A nanobody against small ribosomal subunit protein bS18

The binder covers a helical stretch near the C-terminus of bS18, where basic and hydrophobic side chains mingle, along with the neighbouring loops. Every structure here is computed, and every statement about binding is inferred from those models without measurement.

Target sequence: MTNQNQSQTQTTQTVEKVSSRQKKKKRVCSFCVERIYDIDYKDVNRLKKFLTERGKIMPRRTTGNCARHQRQLTRAIKRARILALLPFIVE

Starting nanobody: QVQLVETGGGLVQAGGSLRLSCAASGNLSGIDTMGWFRQAPGKQRELVAAIESDGFTIYADSVKGRFTISRDNTKGSVYLQMNSLKPEDTAVYYCAAMEFGPGLRMIFYWGRGTQVTVSS

Predicted structure:
Amino acid sequence: MTNQNQSQTQTTQTVEKVSSRQKKKKRVCSFCVERIYDIDYKDVNRLKKFLTERGKIMPRRTTGNCARHQRQLTRAIKRARILALLPFIVE
Amino acid sequence: QVQLVETGGGLVQAGGSLRLSCAASGNLSGIDTMGWFRQAPGKQRELVAAIESDGFTIYADSVKGRFTISRDNTKGSVYLQMNSLKPEDTAVYYCAAMEFGPGLRMIFYWGRGTQVTVSS
Repeated sequence: MTNQNQSQTQTTQTVEKVSSRQKKKKRVCSFCVERIYDIDYKDVNRLKKFLTERGKIMPRRTTGNCARHQRQLTRAIKRARILALLPFIVE
Repeated sequence: QVQLVETGGGLVQAGGSLRLSCAASGNLSGIDTMGWFRQAPGKQRELVAAIESDGFTIYADSVKGRFTISRDNTKGSVYLQMNSLKPEDTAVYYCAAMEFGPGLRMIFYWGRGTQVTVSS
């Protein structure tokens, strides 16, 4: 949400006092830092960084992604594989 | 097990249109994404279009703007409207159902295919 759990919109930039993102981990969500709100499934070079050597998606504790971006990442990787932009997992 | 049946293929002149239909039956509980692939002689099978259960669509660049995928979740059917057909679109078109397991492992279920031939 925006910084506006306030009751007015005048020149005073009243700040939302409660942040929904107060918990921090050692790793920071790179998508949030770069202000990427929707992950592009065609951005193959970025998606590859979140795959293990066997082609599995790295878990959140390893990536540091927020829950929203982690779900988007999973969908983006799925779509990229369908387009044959990323390799399938080899058994 | 999943069974897929394609209909609607045929011979058409360049610039023409065809509509492919695919009826899915069997245990579809693990299937989120359905789509169309095609294979021309001597070439690898390639994605044409896919559609997720929520309606999100994916198209190969070569068909974007000319082909439209749609689905009827009530009937378990998927359709491909192919407009402005070119001789390069000539191929066997396969309906596919896609199941995703842990780690996004993909399992494909394929129909027998339907021939689309576009003459100049």

Numbering runs sequentially along each chain and follows no antibody scheme. Each mutant is built on and compared with the reference, the best design so far. All substitutions are in the binder.

1. Does Asp54Ser/Arg105Ser reduce the binder's affinity for the target? Result: No, predicted affinity stays about the same. Asp54 in CDR2 has no steady contact, and Arg105 in CDR3 only grazes target Arg81 and Ile89, so there seems little to lose. Neither serine engages the target, and binder Asp32 loses its salt bridge to target Lys78. The starting design remains the reference.

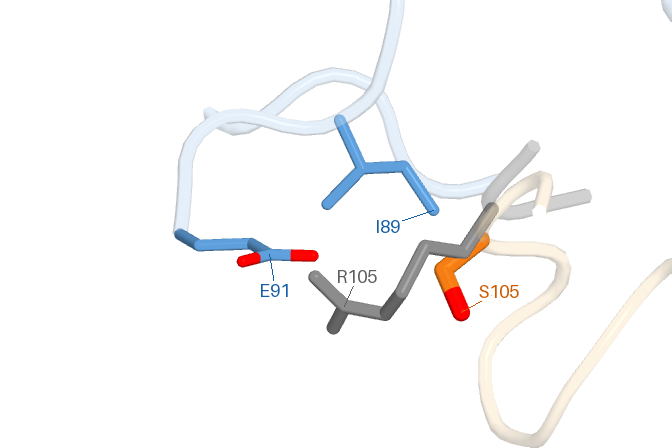
Arg105Ser near target Ile89 and Glu91, with the old side chain in gray, the new one in orange and target residues in blue. Here and below, any dashes link polar atoms that lie close in one sampled model; the discussion ignores those that don't recur across predictions.

2. Up, down, or flat: binding after Thr33Ala/Ile58Leu? Result: Up, in the prediction. In CDR1, Ala33 gives up threonine's hydrogen bond to target Lys78 and brushes Ile82. In CDR2, Leu58 keeps isoleucine's contacts with target Arg79 and Leu83 and adds Tyr41 and Ile82. Leucine branches farther from the backbone and may fit this patch better, though neither substitution is tested alone. Both are carried forward.

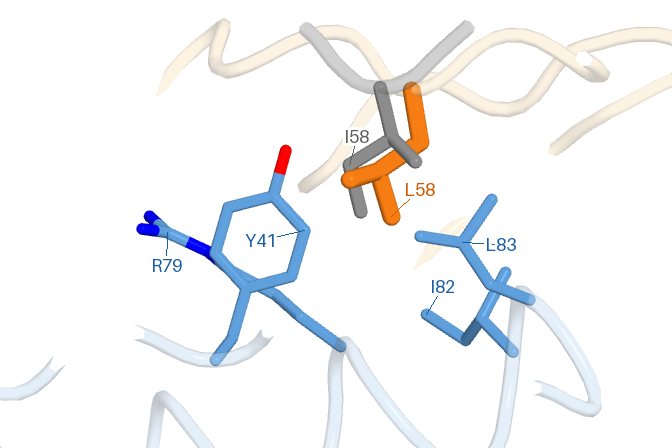
Ile58Leu with target Tyr41, Arg79, Ile82 and Leu83.

3. Does Met34Leu/Met98Phe/Gly103Asp/Phe108Leu hurt binding? Result: No, it is predicted to help. In CDR3, Asp103 trades glycine's backbone hydrogen bond to target Arg81 for packing against Lys56 and Ile89, and an acid may suit these basic surroundings. Phe98 rests on target Ile82 as methionine did, while positions 34 and 108 make no steady contact before or after. The credit cannot be divided, and all four enter the reference.

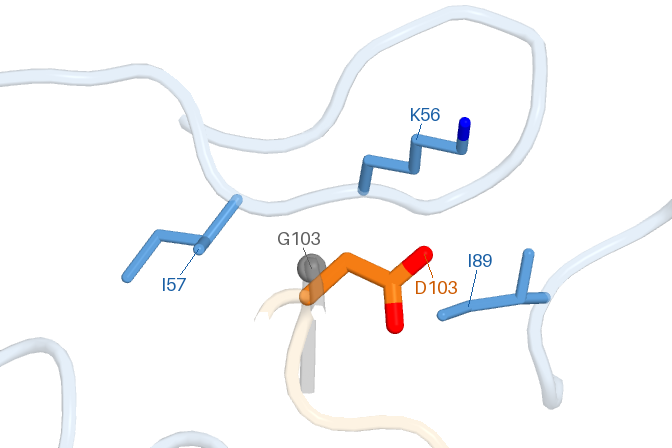
Gly103Asp with target Lys56, Ile57 and Ile89.

4. Does Phe98Ile/Arg105Val reduce affinity? Result: Yes, predicted affinity falls sharply. Ile98 still meets target Ile82, but Val105 packs against target Lys78, Ile82 and Phe88, where arginine only skimmed Arg81, Ile89 and Glu91. The binder shifts, breaking the Asp32 salt bridge and pulling Leu58 off target Ile82. Valine may draw CDR3 into a poorer arrangement. The reference stands.

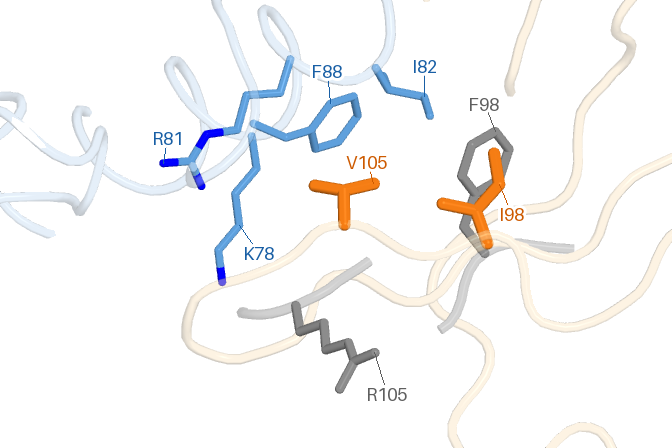
Arg105Val/Phe98Ile with target Lys78, Arg81, Ile82 and Phe88, the old binder overlaid on the new pose.

5. Up, down, or flat: binding after Asp32Ser/Phe100Tyr? Result: Far down, by prediction. Ser32 in CDR1 cannot replace the salt bridge to target Lys78. In CDR3, Phe100 lay against target Lys78 and Ile82, whereas tyrosine stays on Lys78, hydrogen-bonds to its backbone and leaves Ile82. Binder residues 103, 104 and 106 also lose contacts. Either substitution could be responsible, and neither is kept.

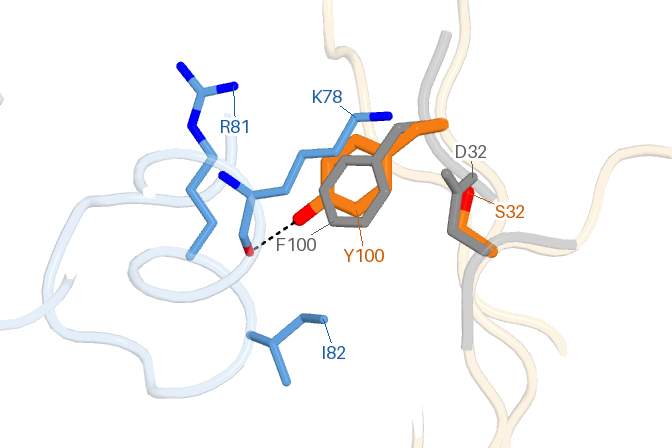
Phe100Tyr/Asp32Ser with target Lys78, Arg81 and Ile82.

6. Does Phe56Tyr/Phe100Tyr hurt binding? Result: Yes, the model has it much weaker. Tyr56 in CDR2 preserves phenylalanine's packing on target Tyr41 and Arg79. Tyr100 again bonds to the backbone of target Lys78 and exchanges Ile82 for Arg81, while binder Leu104 loses target Thr74 and Ile77. The hydroxyl at 100 may reposition the ring at the loop's expense. The mutant is dropped.

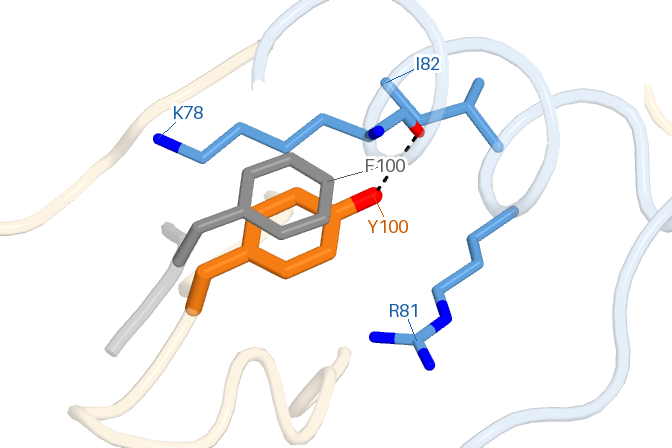
Phe100Tyr with target Lys78, Arg81 and Ile82.

7. Does Glu52Ile/Leu104Trp reduce affinity? Result: Yes, computed affinity drops steeply. Ile52 in CDR2 touches target Arg79 and Ile82 but forfeits glutamate's salt bridge to Arg79. Leu104 in CDR3 sat among target Ile57, Thr74, Ile77 and Lys78, with a backbone hydrogen bond to Arg81. Tryptophan keeps Ile77 but reaches toward Val44, Leu51 and Ala80 as the binder moves. Lost charge pairing and added bulk may both matter, and the reference stays.

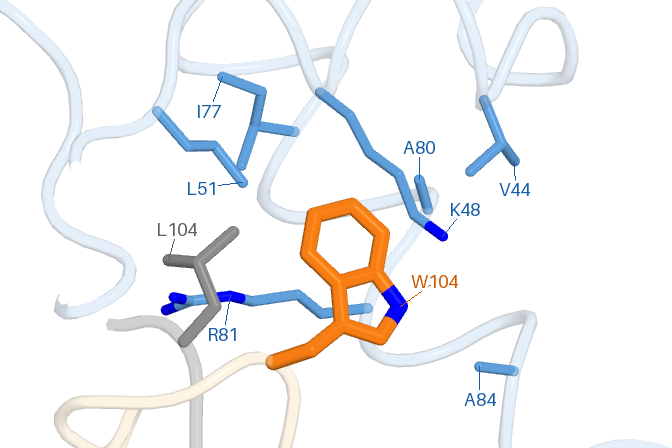
Leu104Trp with target Val44, Leu51, Ile77, Ala80 and Arg81, the old binder overlaid on the new pose.

8. Up, down, or flat: binding after Tyr59Trp/Phe98Leu? Result: Down, as modelled. Either ring at CDR2 position 59 only brushes target Leu83, and Leu98 packs against target Ile82 as phenylalanine did. The contacts do not explain the decline. Neither substitution is retained.

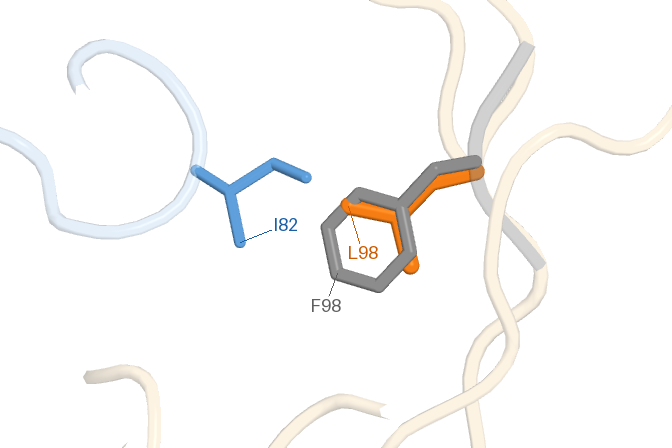
Phe98Leu beside target Ile82.

9. Does Asp32His/Glu52Asp/Leu58Glu/Phe98Met hurt binding? Result: Yes, it is predicted to hurt badly. His32 loses the salt bridge to target Lys78, although Asp52 keeps the one to Arg79. Glu58 hydrogen-bonds to target Tyr41 and still touches Leu83, but abandons Arg79 and Ile82. The binder slides, taking residue 98 from target Ile82 to Leu85 and framework Leu47 off Ile82 and Leu83. A charge at 58 probably suits this greasy patch poorly. The reference is unchanged.

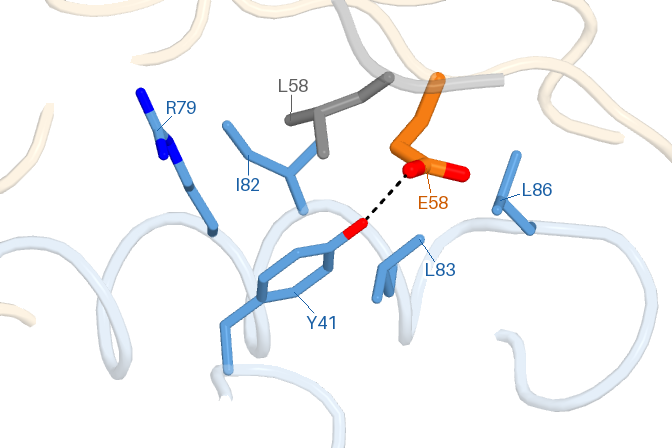
Leu58Glu with target Tyr41, Arg79, Ile82, Leu83 and Leu86.

10. Does Leu58Asp/Asp103Gly/Leu104Gly/Met106Ala reduce affinity? Result: Yes, predicted affinity collapses, and the binder cannot be placed reliably. Three hydrophobic contact residues go at once, including CDR3's Met106, which lay on target Arg81, Ile82 and Phe88. Two new glycines may also loosen the loop. The mutant is discarded.

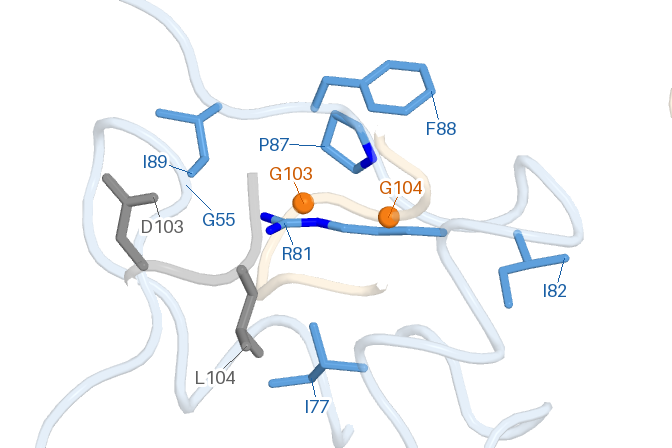
Leu104Gly/Asp103Gly overlaid on the earlier design's pose, near target Ile77, Arg81, Ile82, Phe88 and Ile89.

11. Up, down, or flat: binding after Phe56Gln/Arg105Lys? Result: Sharply down, in the model. Gln56 replaces the ring's packing on target Tyr41 and Arg79 with a hydrogen bond to Arg79. Lys105 engages more closely than arginine did, lying against target Ile89 and forming a salt bridge with Glu91. These polar gains apparently cannot make up for the missing ring, so the reference holds.

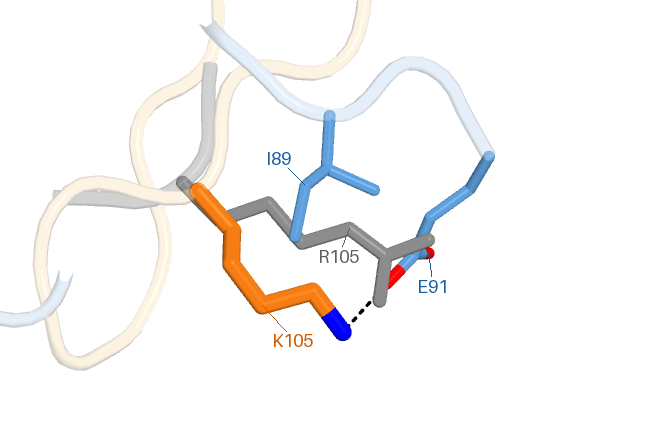
Arg105Lys with target Ile89 and Glu91.

12. Does Leu58Ile/Phe100Glu/Leu104Phe hurt binding? Result: Yes, a large loss is predicted. Ile58 lets go of target Tyr41, and Glu100 swaps packing on target Lys78 and Ile82 for a salt bridge to Lys78. Phe104 keeps target Ile57 and Thr74 but loses Ile77 and Lys78, and binder Met106 leaves target Arg81 and Ile82. One new charge pair seems poor compensation for so much packing. Nothing carries forward.

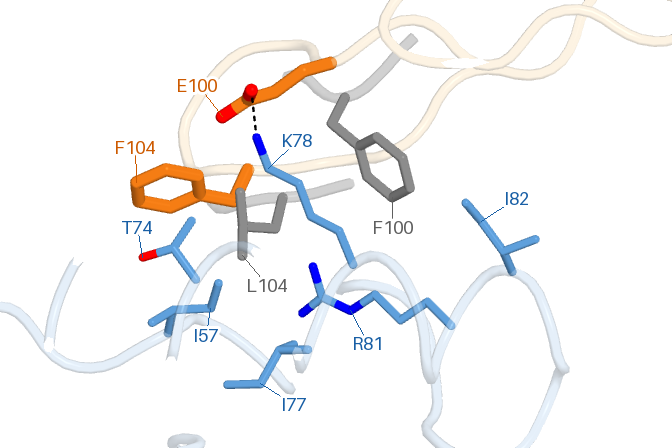
Leu104Phe/Phe100Glu with target Ile57, Thr74, Ile77, Lys78, Arg81 and Ile82.

13. Does Asp54Pro/Phe100Tyr reduce affinity? Result: Yes, expected affinity is much lower. Pro54 loses only a glancing contact with target Arg79, though it may constrain CDR2. Tyr100 again leaves target Ile82 and bonds to the Lys78 backbone, while binder Leu47, Leu58 and Leu104 shed contacts. Tyr100 fares badly with three different partners, which makes it the likely cause. The reference stays.

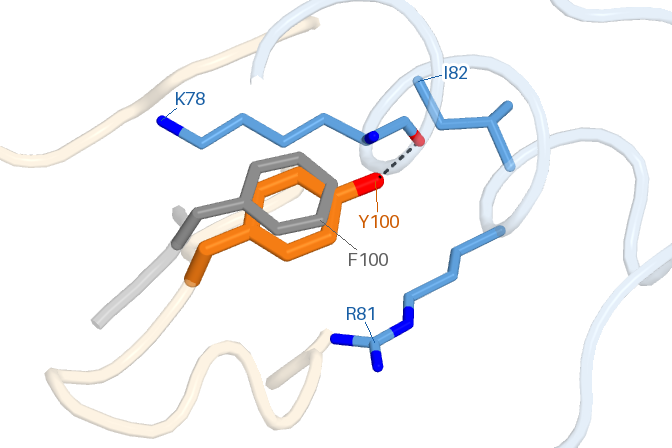
Phe100Tyr beside target Lys78, Arg81 and Ile82.

14. Up, down, or flat: binding after Ala33Lys/Asp103Asn/Leu104Ile/Arg105Gln? Result: Far down by prediction, with no trustworthy placement of the binder. Lys33 puts a positive charge where alanine brushed target Ile82 on a basic helix, Asn103 removes an acid beside target Lys56, and Ile104 reshapes a well-packed side chain. Without a pose, these explanations and the role of Gln105 remain guesses. The mutant is set aside.

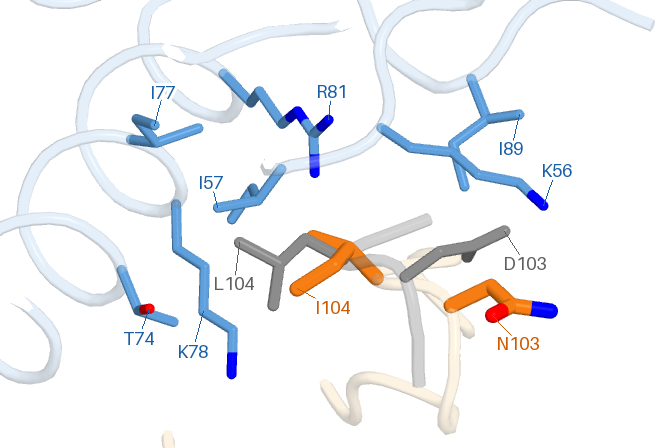
Leu104Ile/Asp103Asn with target Lys56, Ile57, Thr74, Ile77, Lys78, Arg81 and Ile89.

15. Does Leu58Phe/Leu104Trp hurt binding? Result: Yes, modelled binding is far weaker. Phe58 retains target Arg79, Ile82 and Leu83 but loses Tyr41. Trp104 keeps leucine's contacts except target Ile77, and binder Met106 comes off target Ile82. Binder Asp54 gains a salt bridge to target Arg79, yet the rings seem to fit worse than the leucines. Neither is kept.

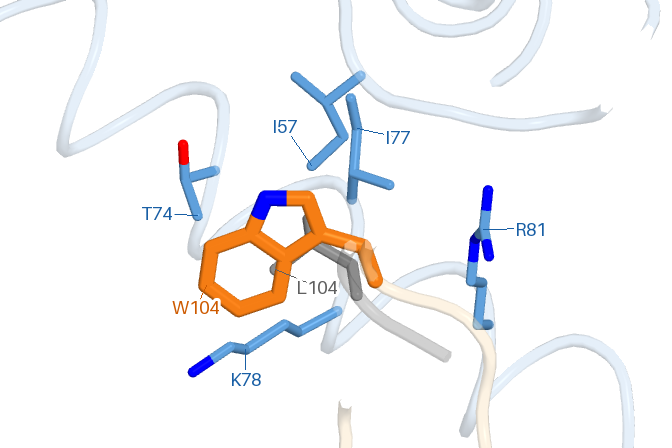
Leu104Trp with target Ile57, Thr74, Ile77, Lys78 and Arg81.

16. Does Tyr59Asp/Leu104Phe reduce affinity? Result: Yes, the predicted reduction is large. Asp59 grazes target Leu83 as tyrosine did. Phe104 preserves the backbone hydrogen bond to target Arg81 and most packing, but again misses Ile77. A flat ring may fill this site less well than leucine, although losing Tyr59 could also contribute. The reference is unchanged.

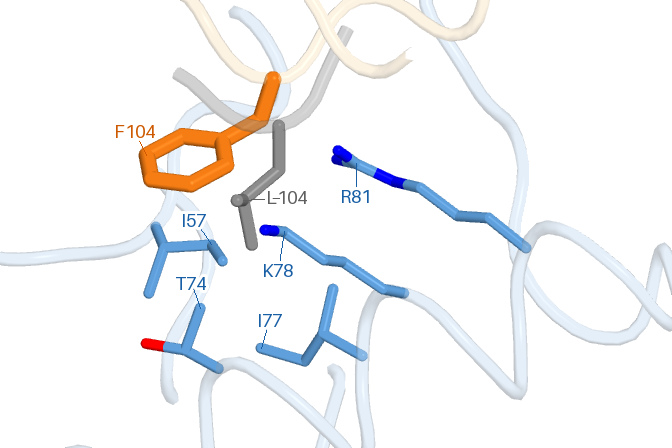
Leu104Phe with target Ile57, Thr74, Ile77, Lys78 and Arg81.

17. Up, down, or flat: binding after Asp54Ser/Phe98Ile/Ile107Thr? Result: Up, as computed. Ser54 drops a faint contact with target Arg79, Ile98 maintains packing on target Ile82, and CDR3 position 107 has no steady contact either way. Binder Arg105 now settles against target Ile89 and Glu91, perhaps explaining the gain. Ile98's presence here also points to Val105 as the likelier problem in mutant 4. All three substitutions are kept.

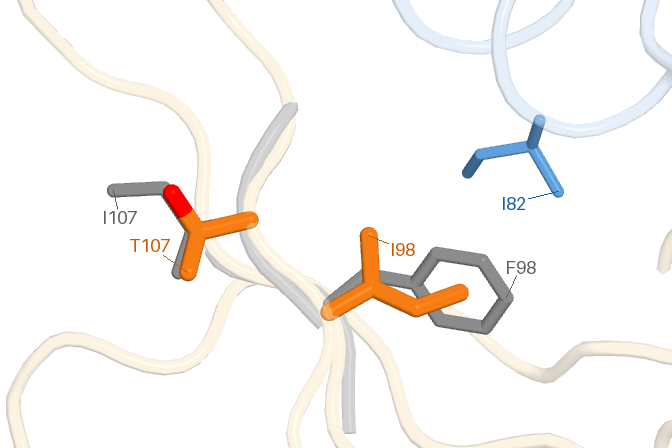
Phe98Ile/Ile107Thr with target Ile82.

Mutant 17 is the best design overall, differing from the start by Thr33Ala/Met34Leu/Asp54Ser/Ile58Leu/Met98Ile/Gly103Asp/Ile107Thr/Phe108Leu. It is predicted to bind far better than the starting nanobody, with moderate confidence in the modelled interface.

Final nanobody: QVQLVETGGGLVQAGGSLRLSCAASGNLSGIDALGWFRQAPGKQRELVAAIESSGFTLYADSVKGRFTISRDNTKGSVYLQMNSLKPEDTAVYYCAAIEFGPDLRMTLYWGRGTQVTVSS

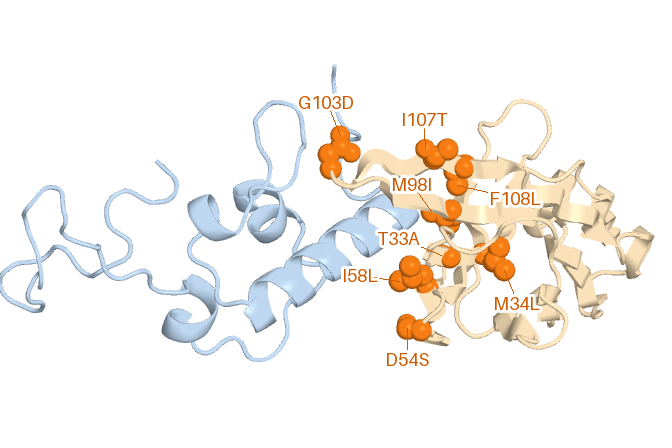
The final complex, with the target in pale blue, the binder in pale orange and side chains that differ from the start as orange spheres.

What does this target want from a binder? The predictions favor hydrophobic cover around target Ile82, supplied by binder Leu47, Leu58, Ile98, Phe100 and Met106. They also favor a ring at binder position 56 against target Tyr41 and Arg79, and leucine at 104 among target Ile57, Thr74, Ile77 and Lys78. Charge pairs complete the interface: binder Asp32 with target Lys78, binder Glu52 with target Arg79, and binder Arg105 with target Glu91. Binder Asp103 lies against target Lys56 and Ile89.

The predictions disfavor tyrosine at binder position 100, aromatic rings at 104, acids at 58 and probably valine at 105. Since substitutions always come in groups, these preferences are inferences. The recurring pattern is to preserve close packing and avoid trading it for a new hydrogen bond or salt bridge.